Designing an antibody Fv against a Bacillus DUF5049 protein

The target is a DUF5049 domain-containing protein from Bacillus, possibly a single domain of it: MANKLLKLNNLFAYIHKTGKSVKYGDLLRMGYQPHHIDFLVKDCLAFFDIDDEGYTVITFRKEV

The starting Fv, with heavy and light chains each numbered sequentially: VH: EVKLVESGGGLVQPGGSLRLSCATSGFTLSNNPMAWVRQPPGKALEWLAFIGDKIEGDTTDYSASVKGRFTISRDNSQSILYLQMNTLRAEDSATYYCARLDRSRTIKWYWGQGTLVTVSA VL: QVLMTQTPLSLPVSLGDQASISCRSSQSRLSSNGKKNLEWYLQKPGQSPKLLIYKVSNRASGVPDRFSGSGSGTDFTLKISRVEAEDLGVYYCFQYYAFQLTFGGGTKLEIK

Here is the predicted structure of the unmutated complex.
Amino acid sequence: MANKLLKLNNLFAYIHKTGKSVKYGDLLRMGYQPHHIDFLVKDCLAFFDIDDEGYTVITFRKEV
Amino acid sequence: EVKLVESGGGLVQPGGSLRLSCATSGFTLSNNPMAWVRQPPGKALEWLAFIGDKIEGDTTDYSASVKGRFTISRDNSQSILYLQMNTLRAEDSATYYCARLDRSRTIKWYWGQGTLVTVSA
Amino acid sequence: QVLMTQTPLSLPVSLGDQASISCRSSQSRLSSNGKKNLEWYLQKPGQSPKLLIYKVSNRASGVPDRFSGSGSGTDFTLKISRVEAEDLGVYYCFQYYAFQLTFGGGTKLEIK
């Protein structure tokens, strides 16, 4: 549990630093629970977005 | 041809339960996000419930007005989307629509024709 | 939690007038893709909503070219260049975001 939360925090730091995004569905397949994902999005000041295929993603990229 | 056909509406007493069905065809239900939307007579459209596709883990979400009372689900083998409505109130009287997100090139929502639910003593 | 503020609530017109309906989304931090998932619907009494515009500015099949959509950021507009009797009804803006669907409160287009 604690190791999974640390890995998710590291992933959010990576997407913040690089400006990339991650699909919500990919986090679910990695075994993260929806409530943990939603909490970290809020706590890390990330936001949900929609990619070109209509899938929900998480990103720190600000409006262009 | 894509079709969305809602059924299961009718007259029900307050506190009662009702299950709505949305029969789908012309697409693979598990590959498409789905939603329920309602419209009380003379009032605005209101979103109720969402279920994501298989790729998004069948993630569900609900409006605050129905959370804890309504449950969205689907049977992919029969291509039917459901809305289980419990503890019905007079303010739940509305036309209920199912909706489908097509993730093809246009990324737009498709709607059924609706089914009427009347909650009255 | 996205809120859609639609103005005006009622829009009286004469036939042949230009009409303009505004919609503002509370989601100021969406990327350009997220803001482009805005749709406009027309609903006549006793009918289901009919799609007019998707992705801000694309007319749905069979929608006359007197309907146009525009906007960027959080502010979106539907325009009707010459109102006809068949255009009367209630218009809704709509956005899908983060597993939630949000509608504006509606704008009733009616004869003056």

Every structure described here, and every rise, fall or lack of change in binding, is a computed estimate rather than a measurement.

Step 1. Predicted binding to the target after heavy R103W/light G34L: greatly reduced. In the template, the best design so far, heavy Arg103 in CDR-H3 hydrogen-bonds to the backbone of target Gly54 and lies against target Tyr55. Light Gly34 in CDR-L1 has no steady contact. Both replacements are bulky and hydrophobic, but the variant cannot be placed reliably on the target, so its contacts offer no explanation.

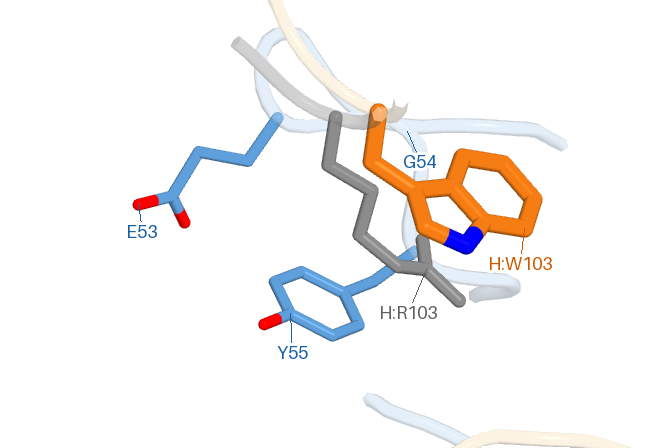
Heavy R103W, overlaid on the template's pose near target Glu53, Gly54 and Tyr55, with the old side chain gray, the new one orange and target residues blue. The close-ups each come from a single predicted structure, whose polar contacts are dashed; some don't hold up in repeat predictions, and the text doesn't count them.

Step 2. The heavy R103L/light Y97R variant's affinity is estimated to be far lower than the template's. Light Tyr97 in CDR-L3 normally rests against target Phe48 and hydrogen-bonds to its backbone. Arginine puts a charge where that aromatic ring was, while leucine at heavy 103 has no side-chain hydrogen-bond donor. No dependable pose emerges, and the two effects cannot be separated.

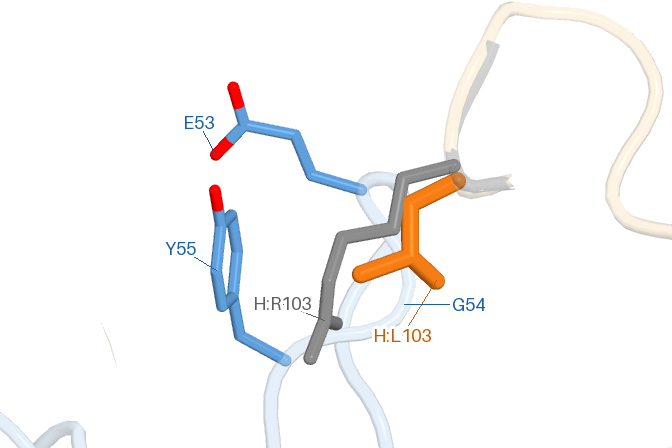
Heavy R103L, overlaid on the template's pose near target Glu53, Gly54 and Tyr55.

Step 3. Heavy R103F/light L30I, in CDR-H3 and CDR-L1, is predicted to weaken binding sharply. Light Leu30 only grazes target Phe48, Asp49 and Glu63, and isoleucine is a similar side chain. Phenylalanine could in principle stack with target Tyr55, though it cannot make the arginine's hydrogen bond. The complex is too uncertain to show what either does.

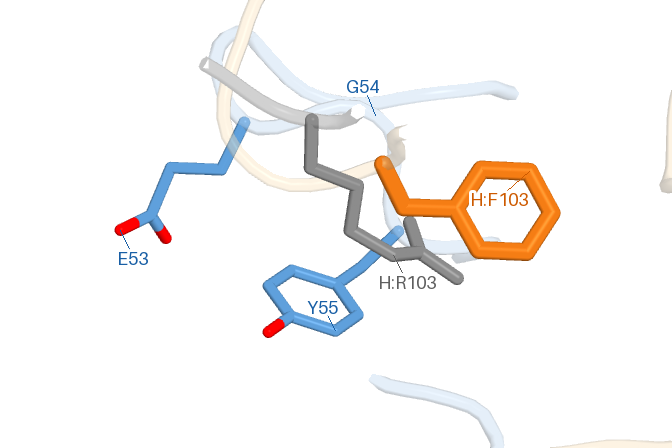
Heavy R103F, overlaid on the template's pose near target Glu53, Gly54 and Tyr55.

Step 4. Computed binding after heavy R103K/light Y97T: reduced. Lysine keeps the positive charge near target Gly54 and Tyr55 but lacks arginine's flat guanidinium group. Threonine keeps a hydroxyl but has no ring to offer target Phe48. The drop is milder than the earlier ones, although the pose is again unresolved.

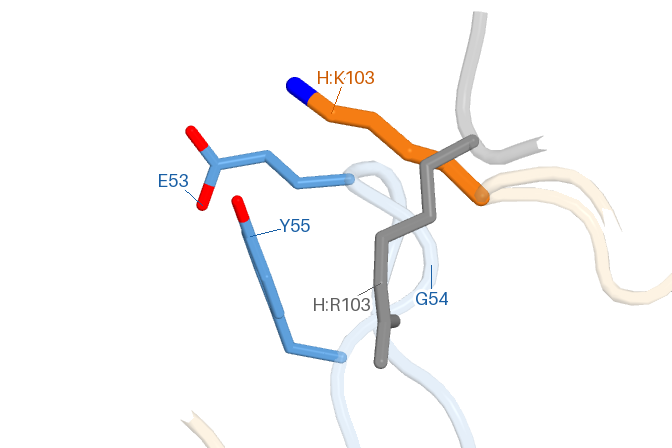
Heavy R103K beside target Glu53, Gly54 and Tyr55.

Step 5. The heavy G57Y/T59I variant's affinity is estimated to be far higher than the template's. Both positions are in CDR-H2, facing a helical part of the target. Heavy Gly57 only brushes target Leu28, whereas tyrosine lies against target Leu28 and Arg29. Heavy Thr59 just reaches target Tyr24 and Leu28, whereas isoleucine sits firmly against target Tyr24 and Pro34. A backbone hydrogen bond from heavy Ile55 to target Arg29 is lost, but covering more nonpolar surface probably outweighs it. The credit belongs to the pair, and this variant becomes the template.

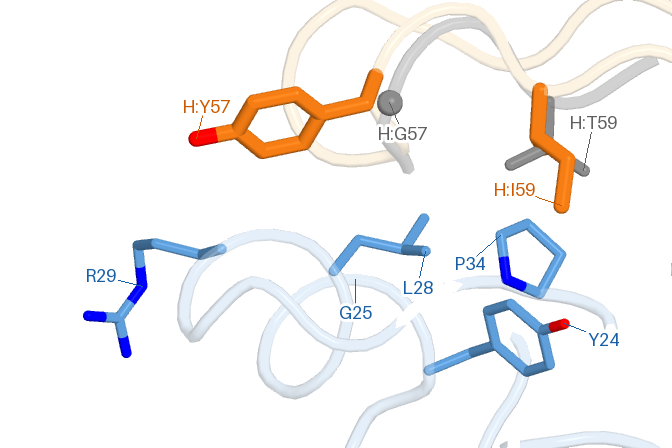
Heavy G57Y/T59I beside target Tyr24, Gly25, Leu28, Arg29 and Pro34.

Step 6. Heavy R103K/light F99Q, in the two CDR3 loops, is expected to weaken binding severely. Light Phe99 nestles against target Tyr24 and Thr56, and glutamine replaces its ring with a flexible, polar side chain. Heavy 103 again trades arginine for lysine beside target Gly54. Losing the aromatic contact is a plausible cost, but there is no trustworthy pose to confirm it.

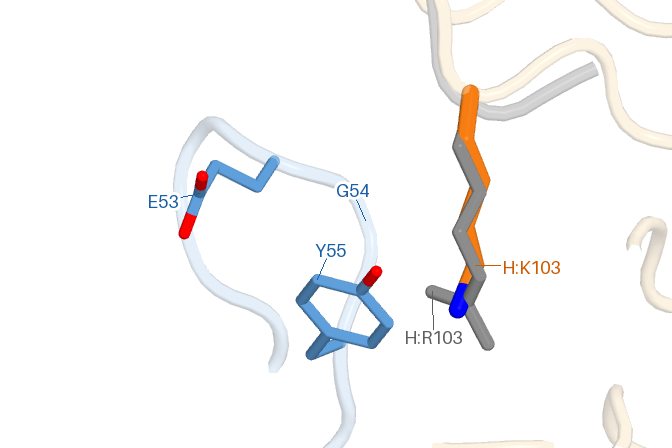
Heavy R103K beside target Glu53, Gly54 and Tyr55.

Step 7. Modelled binding after heavy D53Y/R103L: greatly reduced. Heavy Asp53 in CDR-H2 makes only glancing contact with target Tyr55, the ring that heavy Arg103 also touches. The changes thus remove two charges near one target residue and add a much larger side chain at heavy 53. Crowding is possible, but the variant finds no settled position and the cause stays open.

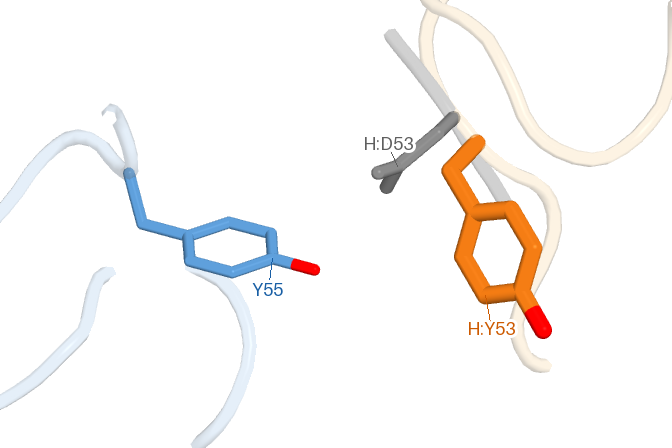
Heavy D53Y, overlaid on the template's pose near target Tyr55.

Step 8. The heavy D53W/light Y97W variant's affinity is estimated to fall far below the template's. Each tryptophan enlarges a residue next to a target aromatic ring: heavy 53 by Tyr55, and light 97 by Phe48. A bigger ring helps only where there is room for it. Without a reliable pose, we cannot tell whether either one fits.

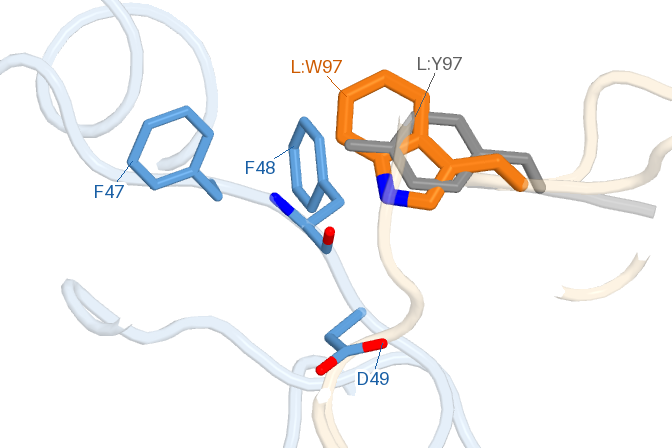
Light Y97W, overlaid on the template's pose near target Phe47, Phe48 and Asp49.

Step 9. Light R29Y/Y97E, in CDR-L1 and CDR-L3, is predicted to weaken binding greatly. In the template, light Arg29 leans on target Phe47 and light Tyr97 on target Phe48, neighbours in one strand. The variant removes a positive charge and adds a negative one, which may suit a hydrophobic strand that also carries target Asp49 poorly. This is an inference from chemistry alone, since the pose is uncertain.

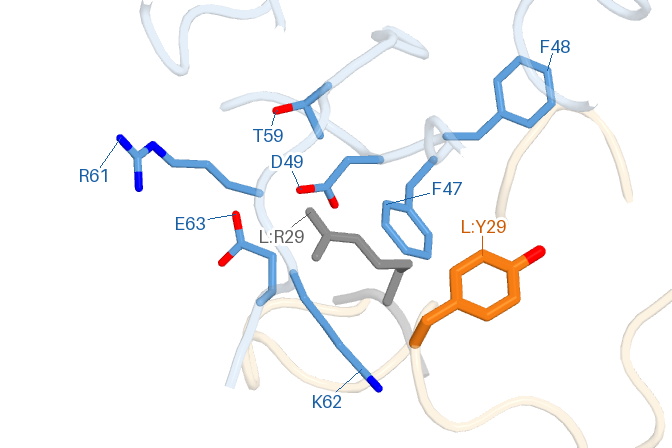
Light R29Y, overlaid on the template's pose near target Phe47, Phe48, Asp49, Arg61, Lys62 and Glu63.

Step 10. Expected binding after heavy R103V/light R29Q: greatly reduced. Two arginines that contact the target give way to shorter, neutral residues. Valine has little reach toward target Gly54 and Tyr55, and glutamine offers less surface to target Phe47. No credible arrangement of the complex is found, so neither change can be singled out.

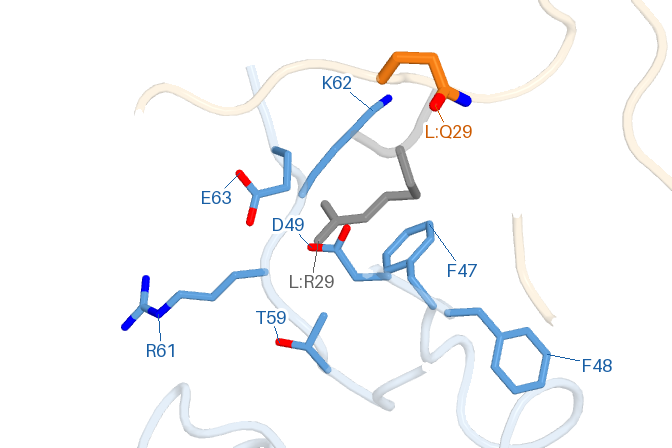
Light R29Q, overlaid on the template's pose near target Phe47, Phe48, Asp49, Arg61, Lys62 and Glu63.

Step 11. The heavy L101I/R103L variant's affinity is estimated to be higher than the template's. In CDR-H3, heavy Leu103 rests on target Gly54, giving up the arginine's hydrogen bond and its contact with target Tyr55. Heavy Ile101 loses the faint touch that leucine had on target Gly54, and heavy Ile107 also leaves that residue. The gains lie elsewhere: heavy Ser104 meets target Glu53, light Asn33 meets target Asp49, and light Tyr96 hydrogen-bonds to target Thr56. The reshaped loop may let both chains settle more closely. R103L also appears in the poor variants of steps 2 and 7, so its value may depend on the changes that accompany it. This variant becomes the template.

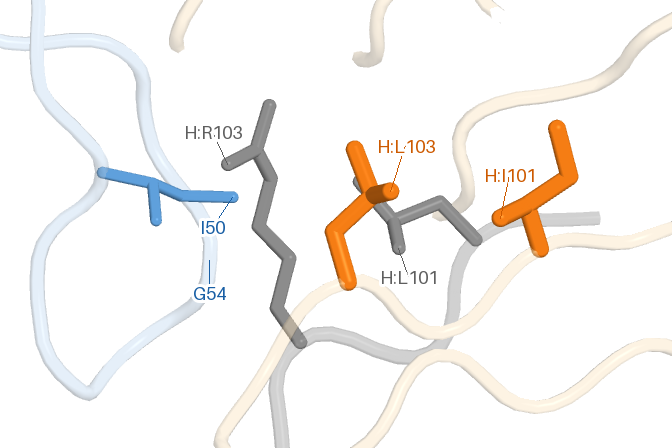
Heavy L101I/R103L near target Ile50 and Gly54, with the previous binder overlaid on the new pose.

Step 12. Heavy L103R/light Q100R, in the two CDR3 loops, is computed to weaken binding sharply. The restored heavy Arg103 regains its hydrogen bond to target Gly54 and its contact with target Tyr55. Light 100, previously without a steady contact, now just skims target Asp38. However, hydrogen bonds from heavy Glu56 to the target Thr56 backbone and from light Ser31 to target Asp49 disappear, as does the contact of heavy Ser104 with target Glu53. A local gain can come with wider losses.

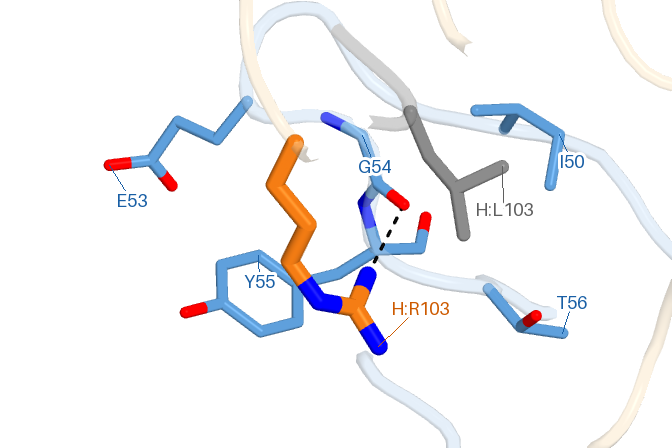
Heavy L103R beside target Ile50, Glu53, Gly54, Tyr55 and Thr56.

Step 13. Predicted binding after heavy L103R/light Y97W: greatly reduced. Heavy Arg103 touches target Tyr55 in place of Gly54, and light Trp97 keeps the contact with target Phe48, but the binder shifts. Light Ala98 gains target Tyr24, and light Phe99 gains target Gly25 and Leu28. Meanwhile heavy Tyr57 loses target Leu28, heavy Ile59 loses target Tyr24, and heavy Glu56 loses its hydrogen bond to target Thr56. CDR-L3 seems to take over the helix from CDR-H2, in an unfavorable exchange.

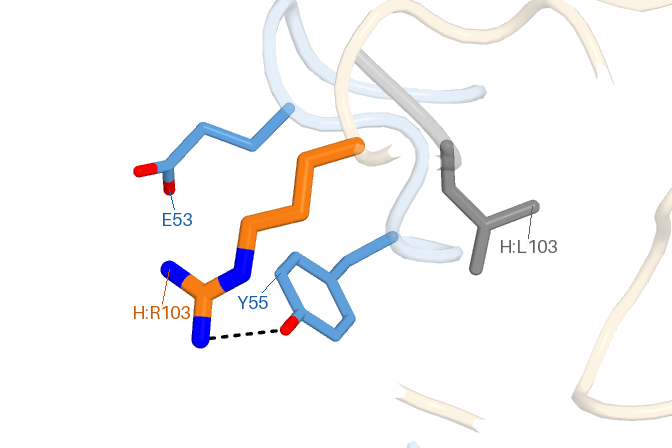
Heavy L103R near target Glu53 and Tyr55, with the template overlaid on the new pose.

Step 14. The heavy L103R/I107Y variant's affinity is estimated to be lower than the template's. Heavy Arg103 spreads across target Glu53, Gly54 and Tyr55 and hydrogen-bonds to the Gly54 backbone. Heavy 107 has no steady contact as either isoleucine or tyrosine. Heavy Ser104 loses target Glu53 and light Asn33 loses target Asp49, undoing gains from step 11, which may account for the decline.

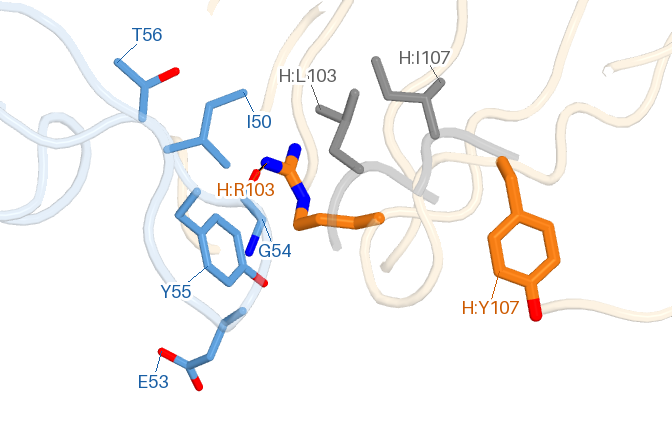
Heavy L103R/I107Y beside target Ile50, Glu53, Gly54, Tyr55 and Thr56.

Step 15. Heavy I107Y/light Q100R, in CDR-H3 and CDR-L3, is predicted to weaken binding severely. Neither original residue has a steady contact with the target, yet the variant has no dependable pose. The contacts do not explain this. Larger side chains here may disturb the loops or the pairing of the heavy and light chains.

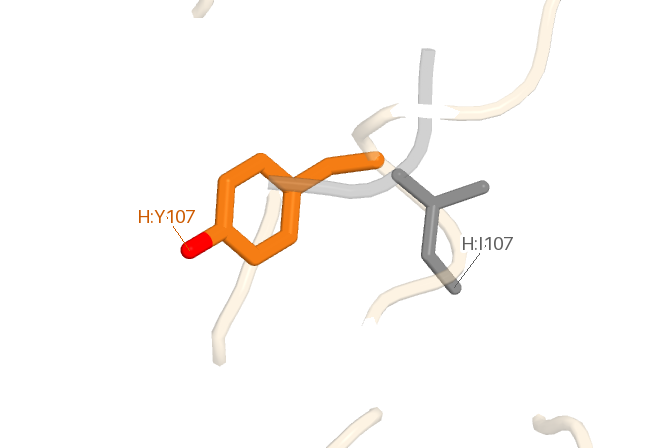
Heavy I107Y, overlaid on the template's pose, with no target residue close enough to be drawn.

Step 16. Computed binding after heavy L103K/light A98G: about unchanged. Heavy Lys103 stays against target Gly54 and adds a hydrogen bond to its backbone. Light 98 trades alanine's contact with target Phe48 for a backbone hydrogen bond to target Thr56, and light Asn37 gains target Ile50. In return, heavy Ser104 loses target Glu53 and light Tyr96 loses its hydrogen bond to target Thr56. Gains and losses appear to cancel, and the template is kept.

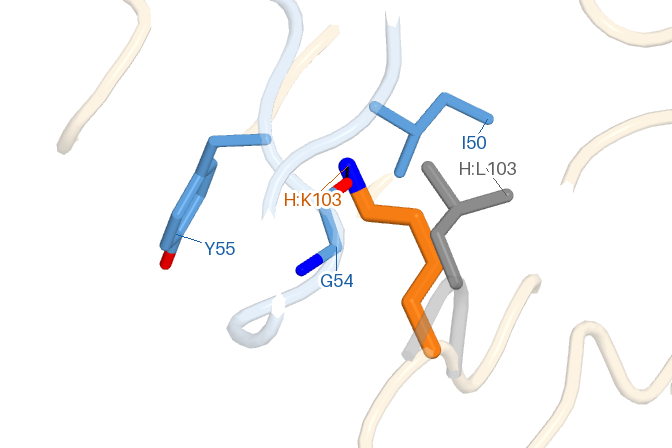
Heavy L103K beside target Ile50, Gly54 and Tyr55.

The best design is the one from step 11, carrying heavy G57Y/T59I/L101I/R103L and the original light chain. It is predicted to bind far better than the starting Fv, and its modelled interface is moderately confident.

Its sequence: VH: EVKLVESGGGLVQPGGSLRLSCATSGFTLSNNPMAWVRQPPGKALEWLAFIGDKIEYDITDYSASVKGRFTISRDNSQSILYLQMNTLRAEDSATYYCARIDLSRTIKWYWGQGTLVTVSA VL: QVLMTQTPLSLPVSLGDQASISCRSSQSRLSSNGKKNLEWYLQKPGQSPKLLIYKVSNRASGVPDRFSGSGSGTDFTLKISRVEAEDLGVYYCFQYYAFQLTFGGGTKLEIK

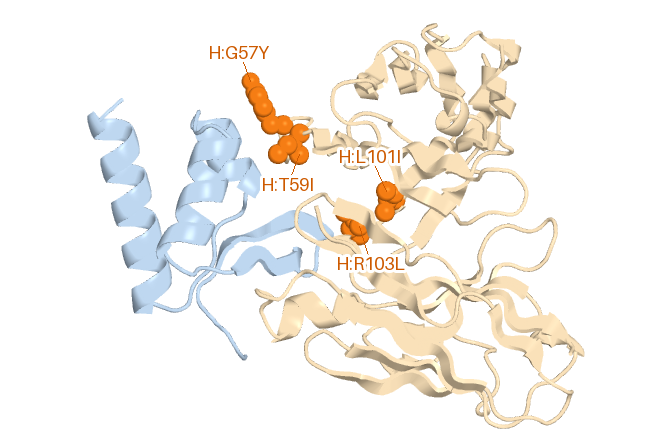
The final complex, with the target pale blue, the binder pale orange and the side chains that differ from the start shown as orange spheres.

The predictions favor, above all, nonpolar coverage of the target's helical patch. In the final model, an aromatic residue at heavy 57 covers target Leu28, and a branched aliphatic one at heavy 59 meets target Tyr24 and Leu28. Nearby, heavy Asp53, Ile55 and Glu56 surround target Tyr55, with Asp53 hydrogen-bonding to it and Glu56 to the target Thr56 backbone. At target Gly54, leucine at heavy 103 is favored in company with heavy Ile101, while heavy Ser104 meets target Glu53. Lysine at heavy 103 does about as well when paired with light Gly98.

On the light chain, the predictions favor keeping the aromatic residues of CDR-L3: Tyr96 against target Ile50 and Thr56, Tyr97 with Ala98 against target Phe48, and Phe99 against target Tyr24 and Thr56. CDR-L1 supplies small hydrogen-bond donors, with light Ser31, Asn33 and the Gly34 backbone engaging target Asp49, while light Arg29 bonds to the target Ala46 backbone.

The predictions disfavor variants that replace light Arg29, Tyr97 or Phe99, put large rings at heavy 53 or 107, add arginine at light 100, or return arginine to heavy 103 in the final design. Each of these is seen only alongside another change, so the cautions apply to the combinations tried.